The target was ribosomal protein S10 from an unclassified Nitzschia, possibly just one domain of the protein.

Target sequence: MEEIIVNRVRVRIESYNHRSLNFAQKYIINTLKISSKILFINLISLPMTKKIYCVLRSPHVDKDSREHFEIRTHKRILDIYYNSKFNIVNFFDFINLNLSPEIFFRVIAI

Starting nanobody, numbered sequentially along the chain: QVQLVESGGGLVQPGGSLRLSCAASGFTGSINAMGWYRQAPGKQRELVARFQSEDLTQYADSVKGRFTISGDNAKNTVYLQMNSLKPEDTAVYYCNALRLRPGPPPTAYTYWGQGTQVTVSS

Here is the predicted structure of the unmutated complex.
């Protein structure tokens, strides 16, 4: 049995587009898998959130003519366990340059 | 008491194939990842492949496309299918298991098998 010095970081990604989020998740994982210093990745799918907007077309129109819009936010968490020699900051800089603008990317201390 | 038991090594001609197996026993919790390292004479031990799940596998650049790692989480077992073997693949192959304690602080422990010899020569 040998003890390895390990660090942990949590990454949260969100998107209004489910397919874009899946692609971003796969991209991040595939990029991490290149380095042998990445030890373990824990993947968590969070519940989608939905926000509904109700808008009247005209102040003089019947209430039954209201329109509803729906915005869905899809969410994933990746807990990354890595060797202390891995440059996690360099990785985040690289990912930020290459992620689609529809991806909301955050690092959360845990 | 933790034990890792490798099998499947041997002598094979260049271009041949071998399949390594490793079974873990004596763990009182879950194993987070398993894999294979190799060490040739006079060289440092290097990662060959690591398996976490079917979607989370890692390979050394030198074996990508030729080696495939797979696992059976129910049996704490990992397999390495080695195809298109080359003389430079000759080494002792060690099974490795990783256990994480999420913390705080997070800690990681590695466990090693005794190794199995793989020799690729004509």
């Amino acid at each position: 049995m040998e003890e390895i010095i390990v660090n942990r970081v949590r990454v949260r990604i969100e998107s209004y587009n489910h397919r874009s989020l899946n692609f971003a998740q796969k991209y991040i994982i595939n990029t991490l898998k290149i380095s042998s210093k990445i030890l373990f990745i824990n993947l968590i799918s969070l519940p989608m959130t939905k926000k509904i907007y109700c808008v009247l077309r005209s102040p003089h129109v019947d209430k039954d003519s209201r329109e509803h819009f729906e915005i869905r936010t899809h969410k994933r968490i990746l807990d990354i366990y890595y060797n202390s020699k891995f440059n996690i900051v360099n990785f985040f800089d690289f990912i930020n340059l290459n992620l689609s603008p529809e991806i909301f990317f955050r690092v959360i201390a845990i | 008491q933790v034990q890792l038991v490798e099998s499947g090594g041997g002598l094979v001609q260049p271009g041949g194939s071998l399949r390594l197996s490793c079974a873990a026993s004596g763990f009182t919790g879950s194993i987070n990842a398993m894999g294979w390292y190799r060490q040739a004479p006079g060289k440092q031990r290097e990662l060959v492949a690591r398996f976490q799940s079917e979607d989370l596998t890692q390979y050394a650049d030198s074996v990508k496309g030729r080696f495939t790692i797979s696992g059976d989480n129910a049996k704490n077992t990992v397999y390495l299918q080695m195809n298109s073997l080359k003389p430079e693949d000759t080494a002792v192959y060690y099974c490795n298991a990783l256990r994480l304690r999420p913390g705080p602080p997070p800690t990681a422990y590695t466990y090693w098998g005794q190794g199995t010899q793989v020799t690729v020569s004509s």

All structures and outcomes here came from computation, and experiments might show different effects on binding.

## Round 1

L56I, L100I and T110N together were expected to enhance affinity. In CDR2, Ile56 kept leucine's contact with the target's Ile29 and also reached Lys33. In CDR3, Ile100 lay against the target's Phe40 and Tyr81, as leucine had. Asn110 retained the backbone pairing with target Glu2 but gave up threonine's additional hydrogen bond and its contact with Ile4, which the binder's Ala108 picked up. The branched isoleucines may have fitted better, though no single change could be credited. All three were carried forward as the template, the design against which new changes were compared.

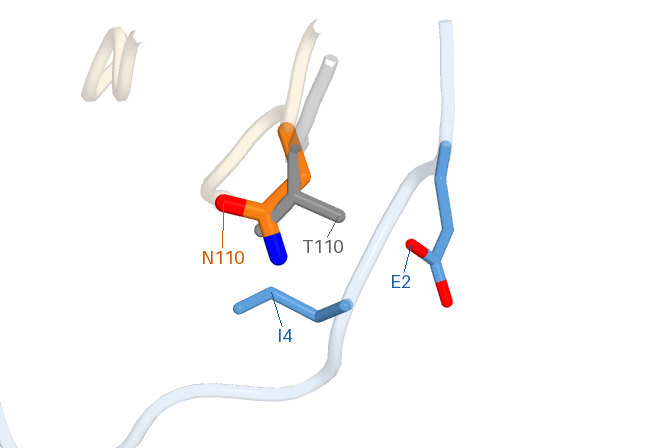
T110N beside the target's Glu2 and Ile4, with the old side chain gray, the new one orange and target residues blue. Each close-up shows one of several predicted models, with close polar atoms joined by dashes; some don't hold up in repeat predictions, and the text doesn't count them.

## Round 2

D55G, T57E and G103D left predicted affinity about the same. Gly55 lost a backbone hydrogen bond to the target's Lys33, Glu57 only grazed that lysine, as threonine had, and Asp103 lost a faint contact with target Arg8. Neither new acid formed a salt bridge, so the nearby positive charges apparently offered little reward.

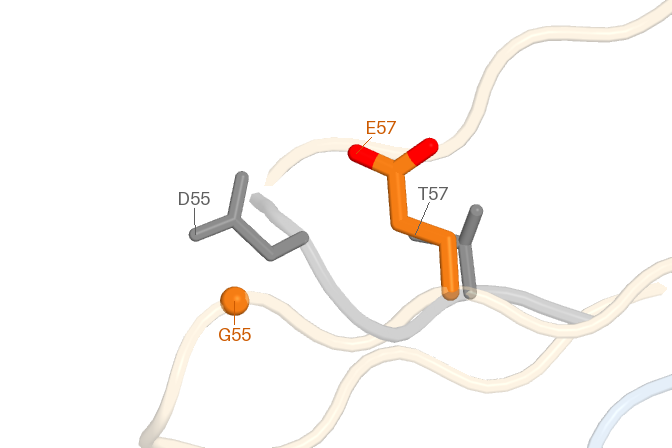
T57E and D55G, with no target residue close enough to be drawn.

## Round 3

Pairing D55G with P106L was expected to reduce affinity. Leu106 kept proline's contacts with the target's Val6, Arg8 and Tyr81 and added a backbone hydrogen bond to Val6, but the binder's Leu47 and Gln58 lost contacts with target Ser36 and Ser35. Since D55G had been tolerated in round 2, suspicion fell on P106L, perhaps because proline's ring had held CDR3 in shape.

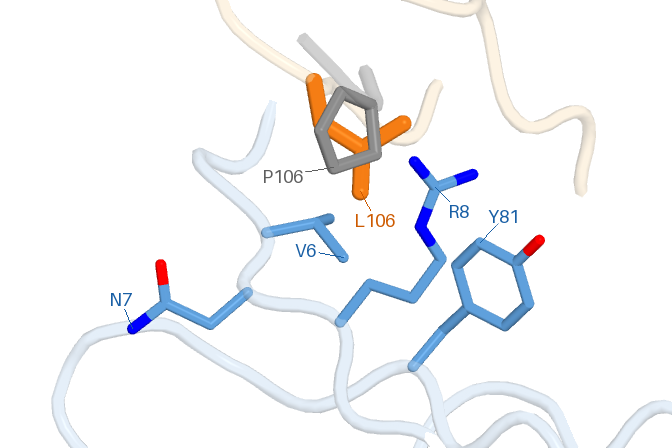
P106L with the target's Val6, Asn7, Arg8 and Tyr81.

## Round 4

With A33T, Y109D and N110T, little change in affinity was expected. Thr33 in CDR1 merely brushed the target's Leu39 and Phe40. Asp109 still touched target Met1 but brought a negative charge near Glu3, while the restored Thr110 regained its extra hydrogen bond to Glu2 and its contact with Ile4. Gains and losses may have cancelled.

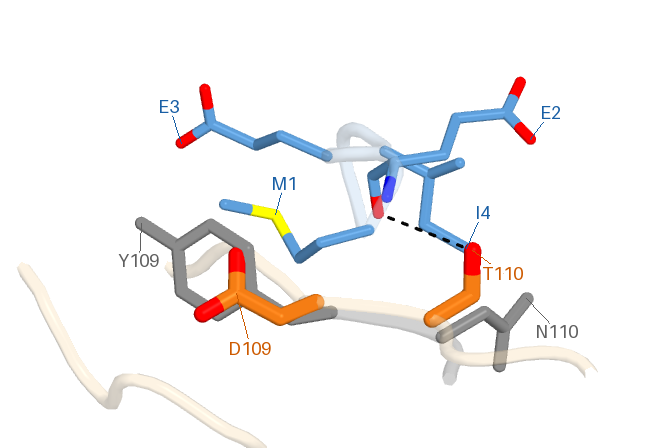
N110T and Y109D alongside target residues Met1 through Ile4.

## Round 5

A reduction in affinity was predicted for P106F, Y109A and Y111V. The smaller Ala109 and Val111 still reached the target's Met1, and Phe106 lay against its Arg8 and Tyr81. However, the binder's Pro102 lost its backbone hydrogen bond to Arg8, and Ala108 came away from target Ile4 and Val6, suggesting a less favorable seating of CDR3.

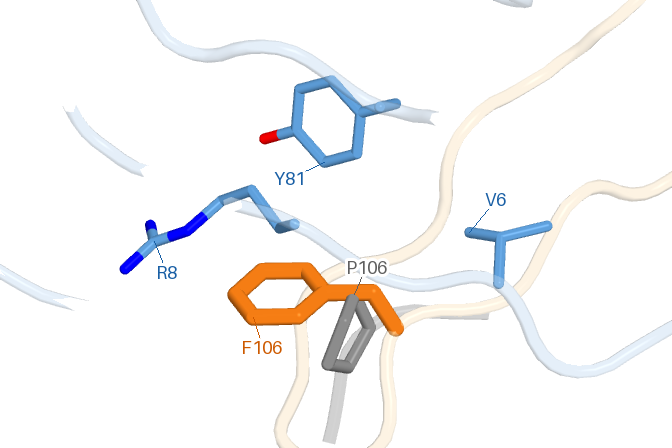
P106F near the target's Val6, Arg8 and Tyr81.

## Round 6

L98F and Y109V were expected to reduce affinity sharply. Both CDR3 residues kept their target partners, Leu39 for Phe98, and Met1 and Glu3 for Val109. Elsewhere, the binder's Arg50 switched its hydrogen bond from target Ile38 to Leu39, and Gln58 slipped off Lys33. The larger ring may have displaced the binder, but the contacts hardly explained so large a loss.

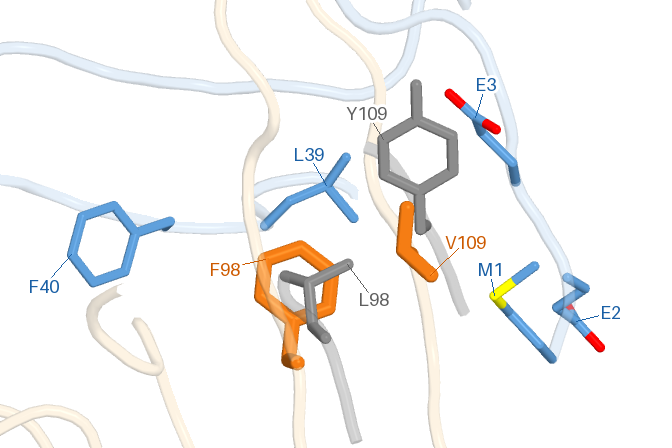
Y109V and L98F with the target's Met1, Glu2, Glu3, Leu39 and Phe40.

## Round 7

For P102K, P106Y and Y109T, the expected loss of affinity was large. Lys102 lost proline's backbone hydrogen bond to the target's Arg8 and found no lasting partner. Tyr106 made its own hydrogen bond to Arg8, while Thr109 kept target Met1 but not Glu3. Removing two prolines at once may have left the loop too flexible.

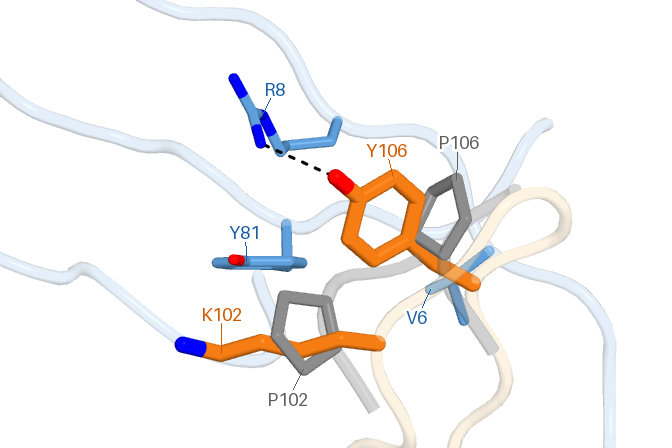
P106Y and P102K beside the target's Val6, Arg8 and Tyr81.

## Round 8

The combination of I56D and P102W was expected to reduce affinity greatly. No reliable binding arrangement emerged, so the new contacts were unknown. Ile56 had rested on the target's Ile29 and Lys33, and a carboxylate would be a poor partner for the isoleucine. Tryptophan also replaced the proline whose backbone had bonded to target Arg8.

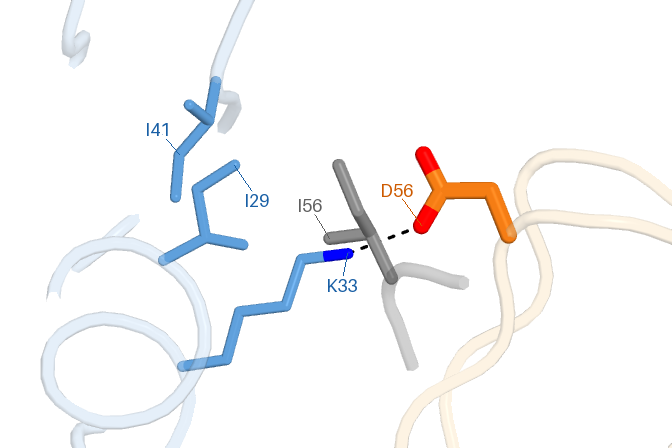
I56D with the target's Ile29, Lys33 and Ile41.

## Round 9

Predicted affinity fell steeply with T57E, P106Q and A108K, and the binder could not be placed with confidence. T57E had been tolerated in round 2, which pointed toward the CDR3 changes. Ala108 had sat against the target's Ile4 and Val6, and Pro106 against Val6, Arg8 and Tyr81. Long polar side chains plausibly suited this largely nonpolar patch poorly.

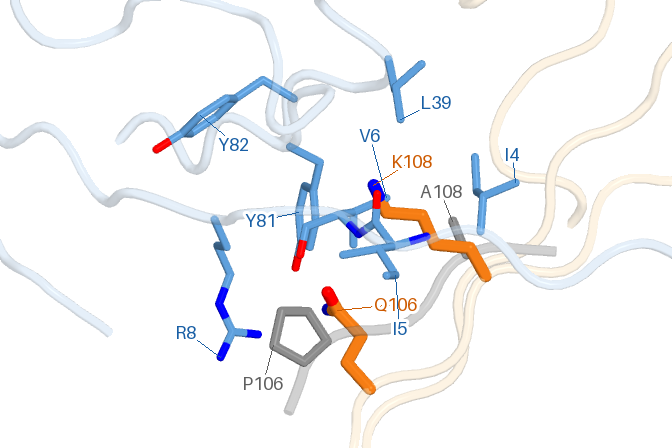
A108K and P106Q, laid onto the earlier design's pose, near target residues including Ile4, Val6, Arg8 and Tyr81.

## Round 10

Q58L with Y109R was expected to reduce affinity. Leu58 in CDR2 still touched the target's Lys33 but, lacking an amide, could not keep glutamine's hydrogen bonds to the backbone of Ser35 and Ile38. Arg109 retained tyrosine's contacts and added a hydrogen bond to the backbone of target Met1, which apparently did not compensate.

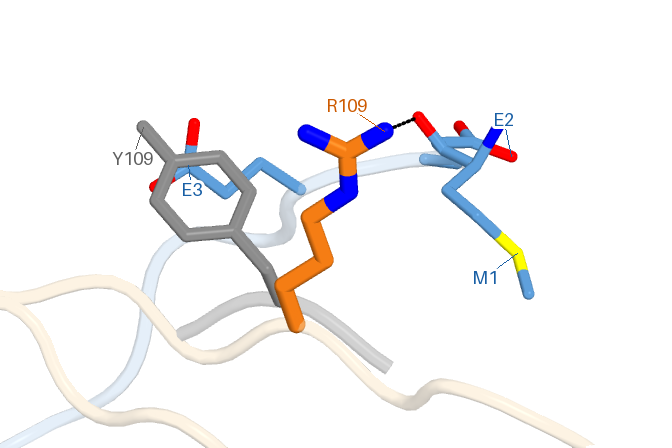
Y109R beside the target's Met1, Glu2 and Glu3.

## Round 11

A large drop in affinity was expected from N32Y and L98S, and the modelled complex was too uncertain to interpret. Asn32 in CDR1 had touched the target's Phe40, and Leu98 the adjacent Leu39. Tyrosine may have crowded the first site, while serine would have offered little nonpolar surface at the second.

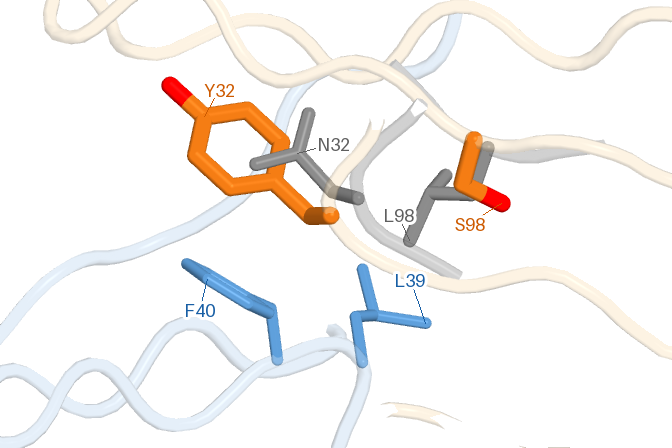
N32Y and L98S with the target's Leu39 and Phe40.

## Round 12

P102D, P106I and N110R lowered the expected affinity. Locally they looked attractive: Asp102 formed a salt bridge with the target's Arg8 and a hydrogen bond to Tyr81, Ile106 kept proline's partners, and Arg110 reached target Ile4. Yet the binder's Gln58 lost its bond to target Ile38, and Ala108 left Ile4. The new contacts may not have repaid the loss of two rigid prolines.

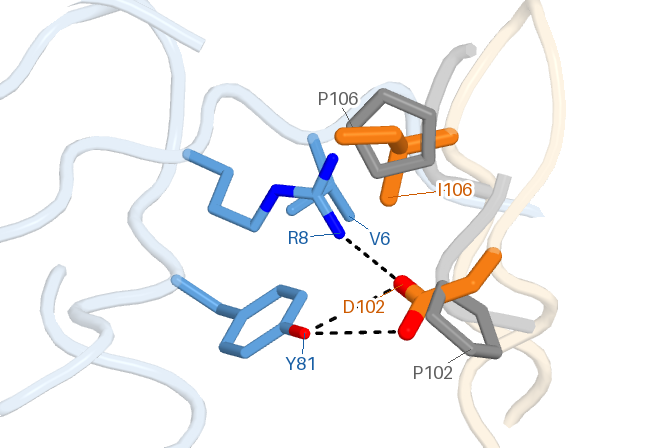
P106I and P102D near the target's Val6, Arg8 and Tyr81.

## Round 13

Together, R50E, Y109R and Y111V were expected to reduce affinity severely. Arg109 and Val111 preserved the tyrosines' contacts at the target's N-terminus. In CDR2, Glu50 lost arginine's hydrogen bond to the backbone of target Ile38 and scarcely reached Leu39, and the binder's Gln58 lost both its hydrogen bonds. Arg50 probably helped secure this whole edge of the interface.

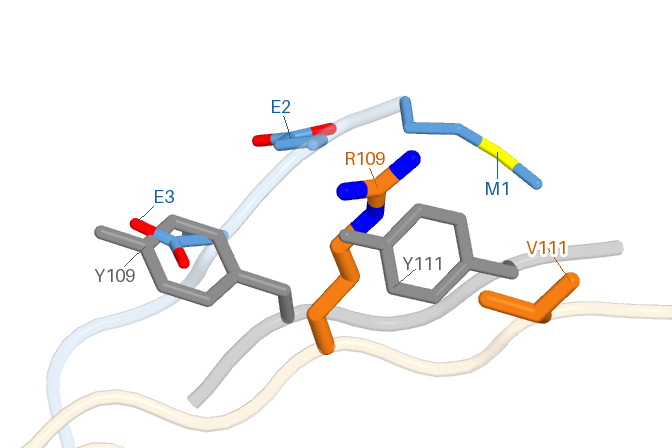
Y109R and Y111V with the target's Met1, Glu2 and Glu3.

## Round 14

Affinity was expected to decline with P102Q and N110K. Gln102 hydrogen-bonded to the target's Arg8 and Tyr81, and Lys110 kept the backbone pairing with Glu2 while touching Ile4. The binder's Ala108, however, lost its packing against target Ile4 and Val6. As in round 12, extra polar contacts at position 102 brought no net benefit.

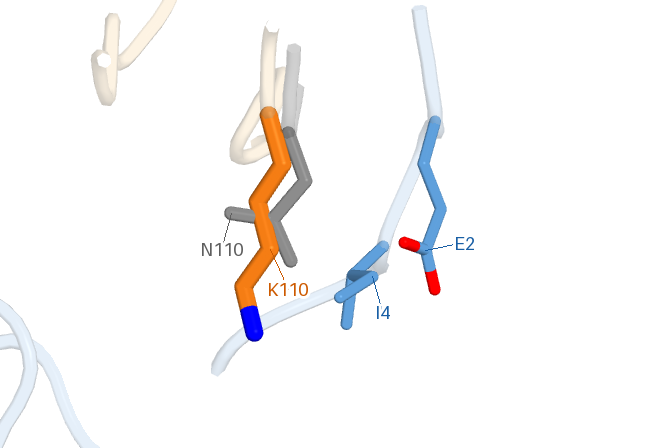
N110K beside the target's Glu2 and Ile4.

## Round 15

N32P, I100R and P106R were expected to reduce affinity heavily, and gave no dependable model of the complex. All three original residues had touched the target's Phe40 or Tyr81. Two arginines would have put charge against those rings and near target Arg8, while proline might have distorted CDR1.

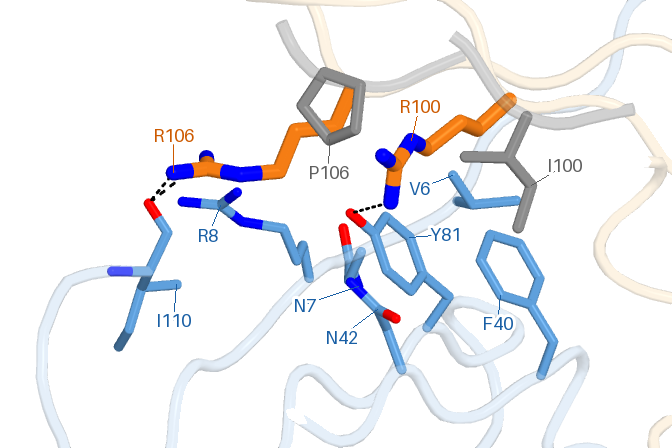
P106R and I100R among target residues including Val6, Arg8, Phe40 and Tyr81.

## Round 16

R50Y and P106R brought a predicted reduction in affinity. Tyr50 made no persistent contact where arginine had engaged the target's Ile38 and Leu39, and the binder's Gln58 again lost both hydrogen bonds. Arg106 gained hydrogen bonds to the backbone of target Val6 but sat close to the like charge of Arg8. Either change could have contributed.

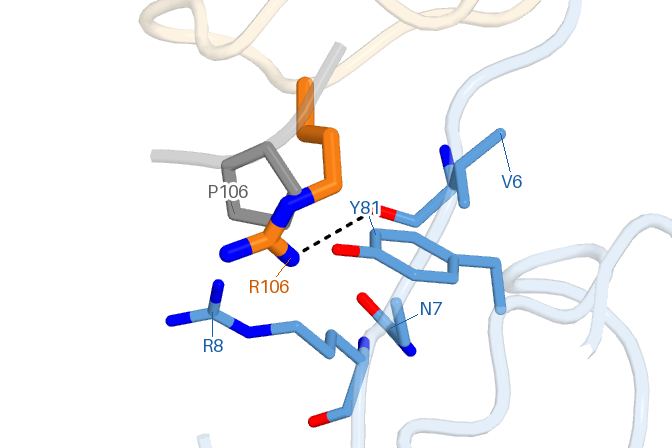
P106R with the target's Val6, Asn7, Arg8 and Tyr81.

## Round 17

I100T and Y111N were expected to leave affinity essentially unchanged. Thr100, branched like isoleucine, still met the target's Phe40 and Tyr81, while Asn111 largely withdrew from Met1, suggesting that tyrosine's contact there mattered little. The binder's Ala108 also lost its packing against target Ile4 and Val6, so that loss alone was unlikely to explain the earlier declines.

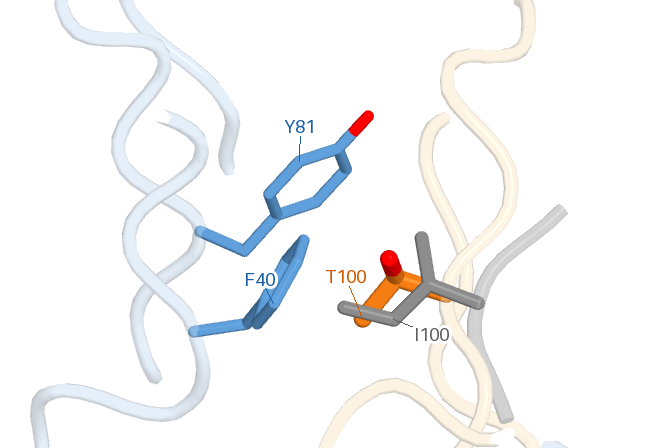
I100T against the target's Phe40 and Tyr81.

## Round 18

With L98K, I100P and Y109G, a major reduction in affinity was expected, and the binder's position was left unresolved. Lysine would have placed a charge where leucine had met the target's Leu39. Proline may have bent the loop beside target Phe40 and Tyr81, and glycine left no side chain for Met1 and Glu3.

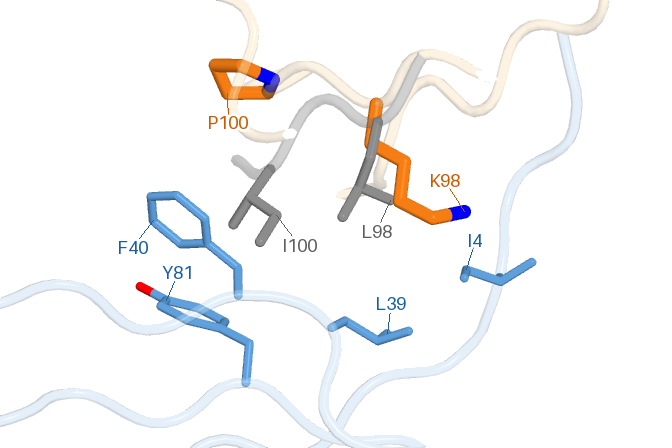
L98K and I100P, laid onto the earlier design's pose, with the target's Ile4, Leu39, Phe40 and Tyr81.

## Round 19

G103R and P104R were expected to enhance affinity. Gly103 had only skimmed the target's Arg8, whereas Arg103 made a backbone hydrogen bond to it, apparently taking over from the binder's Pro102. Arg104 came near the like charge of Arg8, where proline had made no lasting contact. Charge pairing therefore did not explain the gain, though a reshaped CDR3 tip might have. Both changes joined the template.

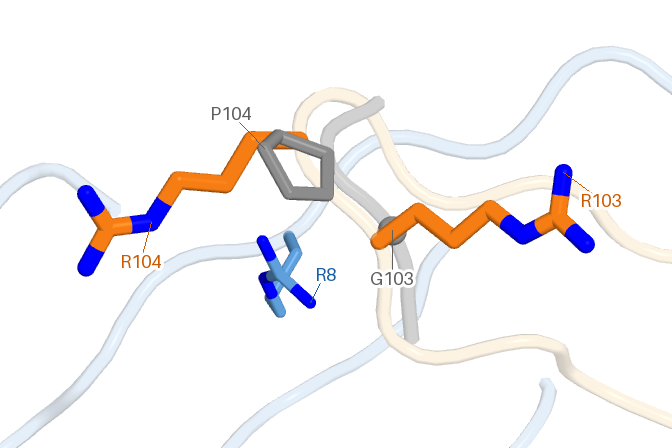
P104R and G103R near the target's Arg8.

## What the predictions favored

The best design carried L56I, L100I, G103R, P104R and T110N. Its predicted affinity was far above that of the starting nanobody, with moderate confidence in the interface.

Final sequence: QVQLVESGGGLVQPGGSLRLSCAASGFTGSINAMGWYRQAPGKQRELVARFQSEDITQYADSVKGRFTISGDNAKNTVYLQMNSLKPEDTAVYYCNALRIRPRRPPTAYNYWGQGTQVTVSS

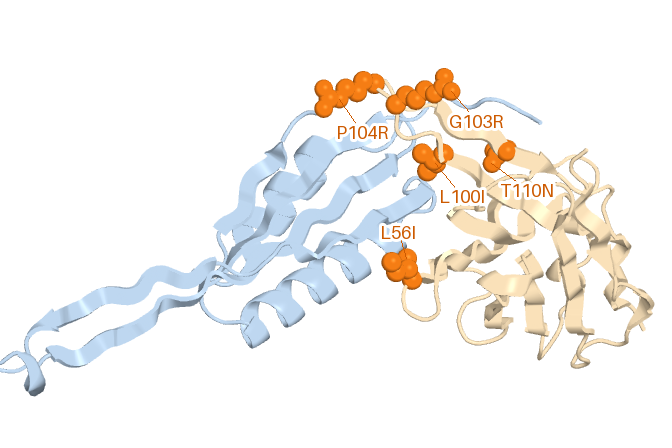
The final complex, with the target pale blue, the binder pale orange and side chains that differ from the start as orange spheres.

Because changes always came in groups, preferences at single positions remained inferences. Against the target's Leu39, Phe40 and Tyr81, the predictions favored Asn32, Leu98 and a medium-sized branched residue at 100. In CDR2 they favored a nonpolar residue at 56 against target Ile29, with Arg50, Gln52 and Gln58 hydrogen-bonding to the target backbone at Ser35, Ile38 and Ile41.

Along the target's N-terminal stretch, they favored backbone pairing from a small Ala108 and from position 110, with prolines retained at 102 and 106. Positions 55, 57 and 111 looked more forgiving, and the loop tip accepted arginines at 103 and 104. The changes to avoid were charges at 56, 98, 100 and 108, loss of the hydrogen-bonding side chains at 50 and 58, and replacement of Pro102 or Pro106, even when it added contacts.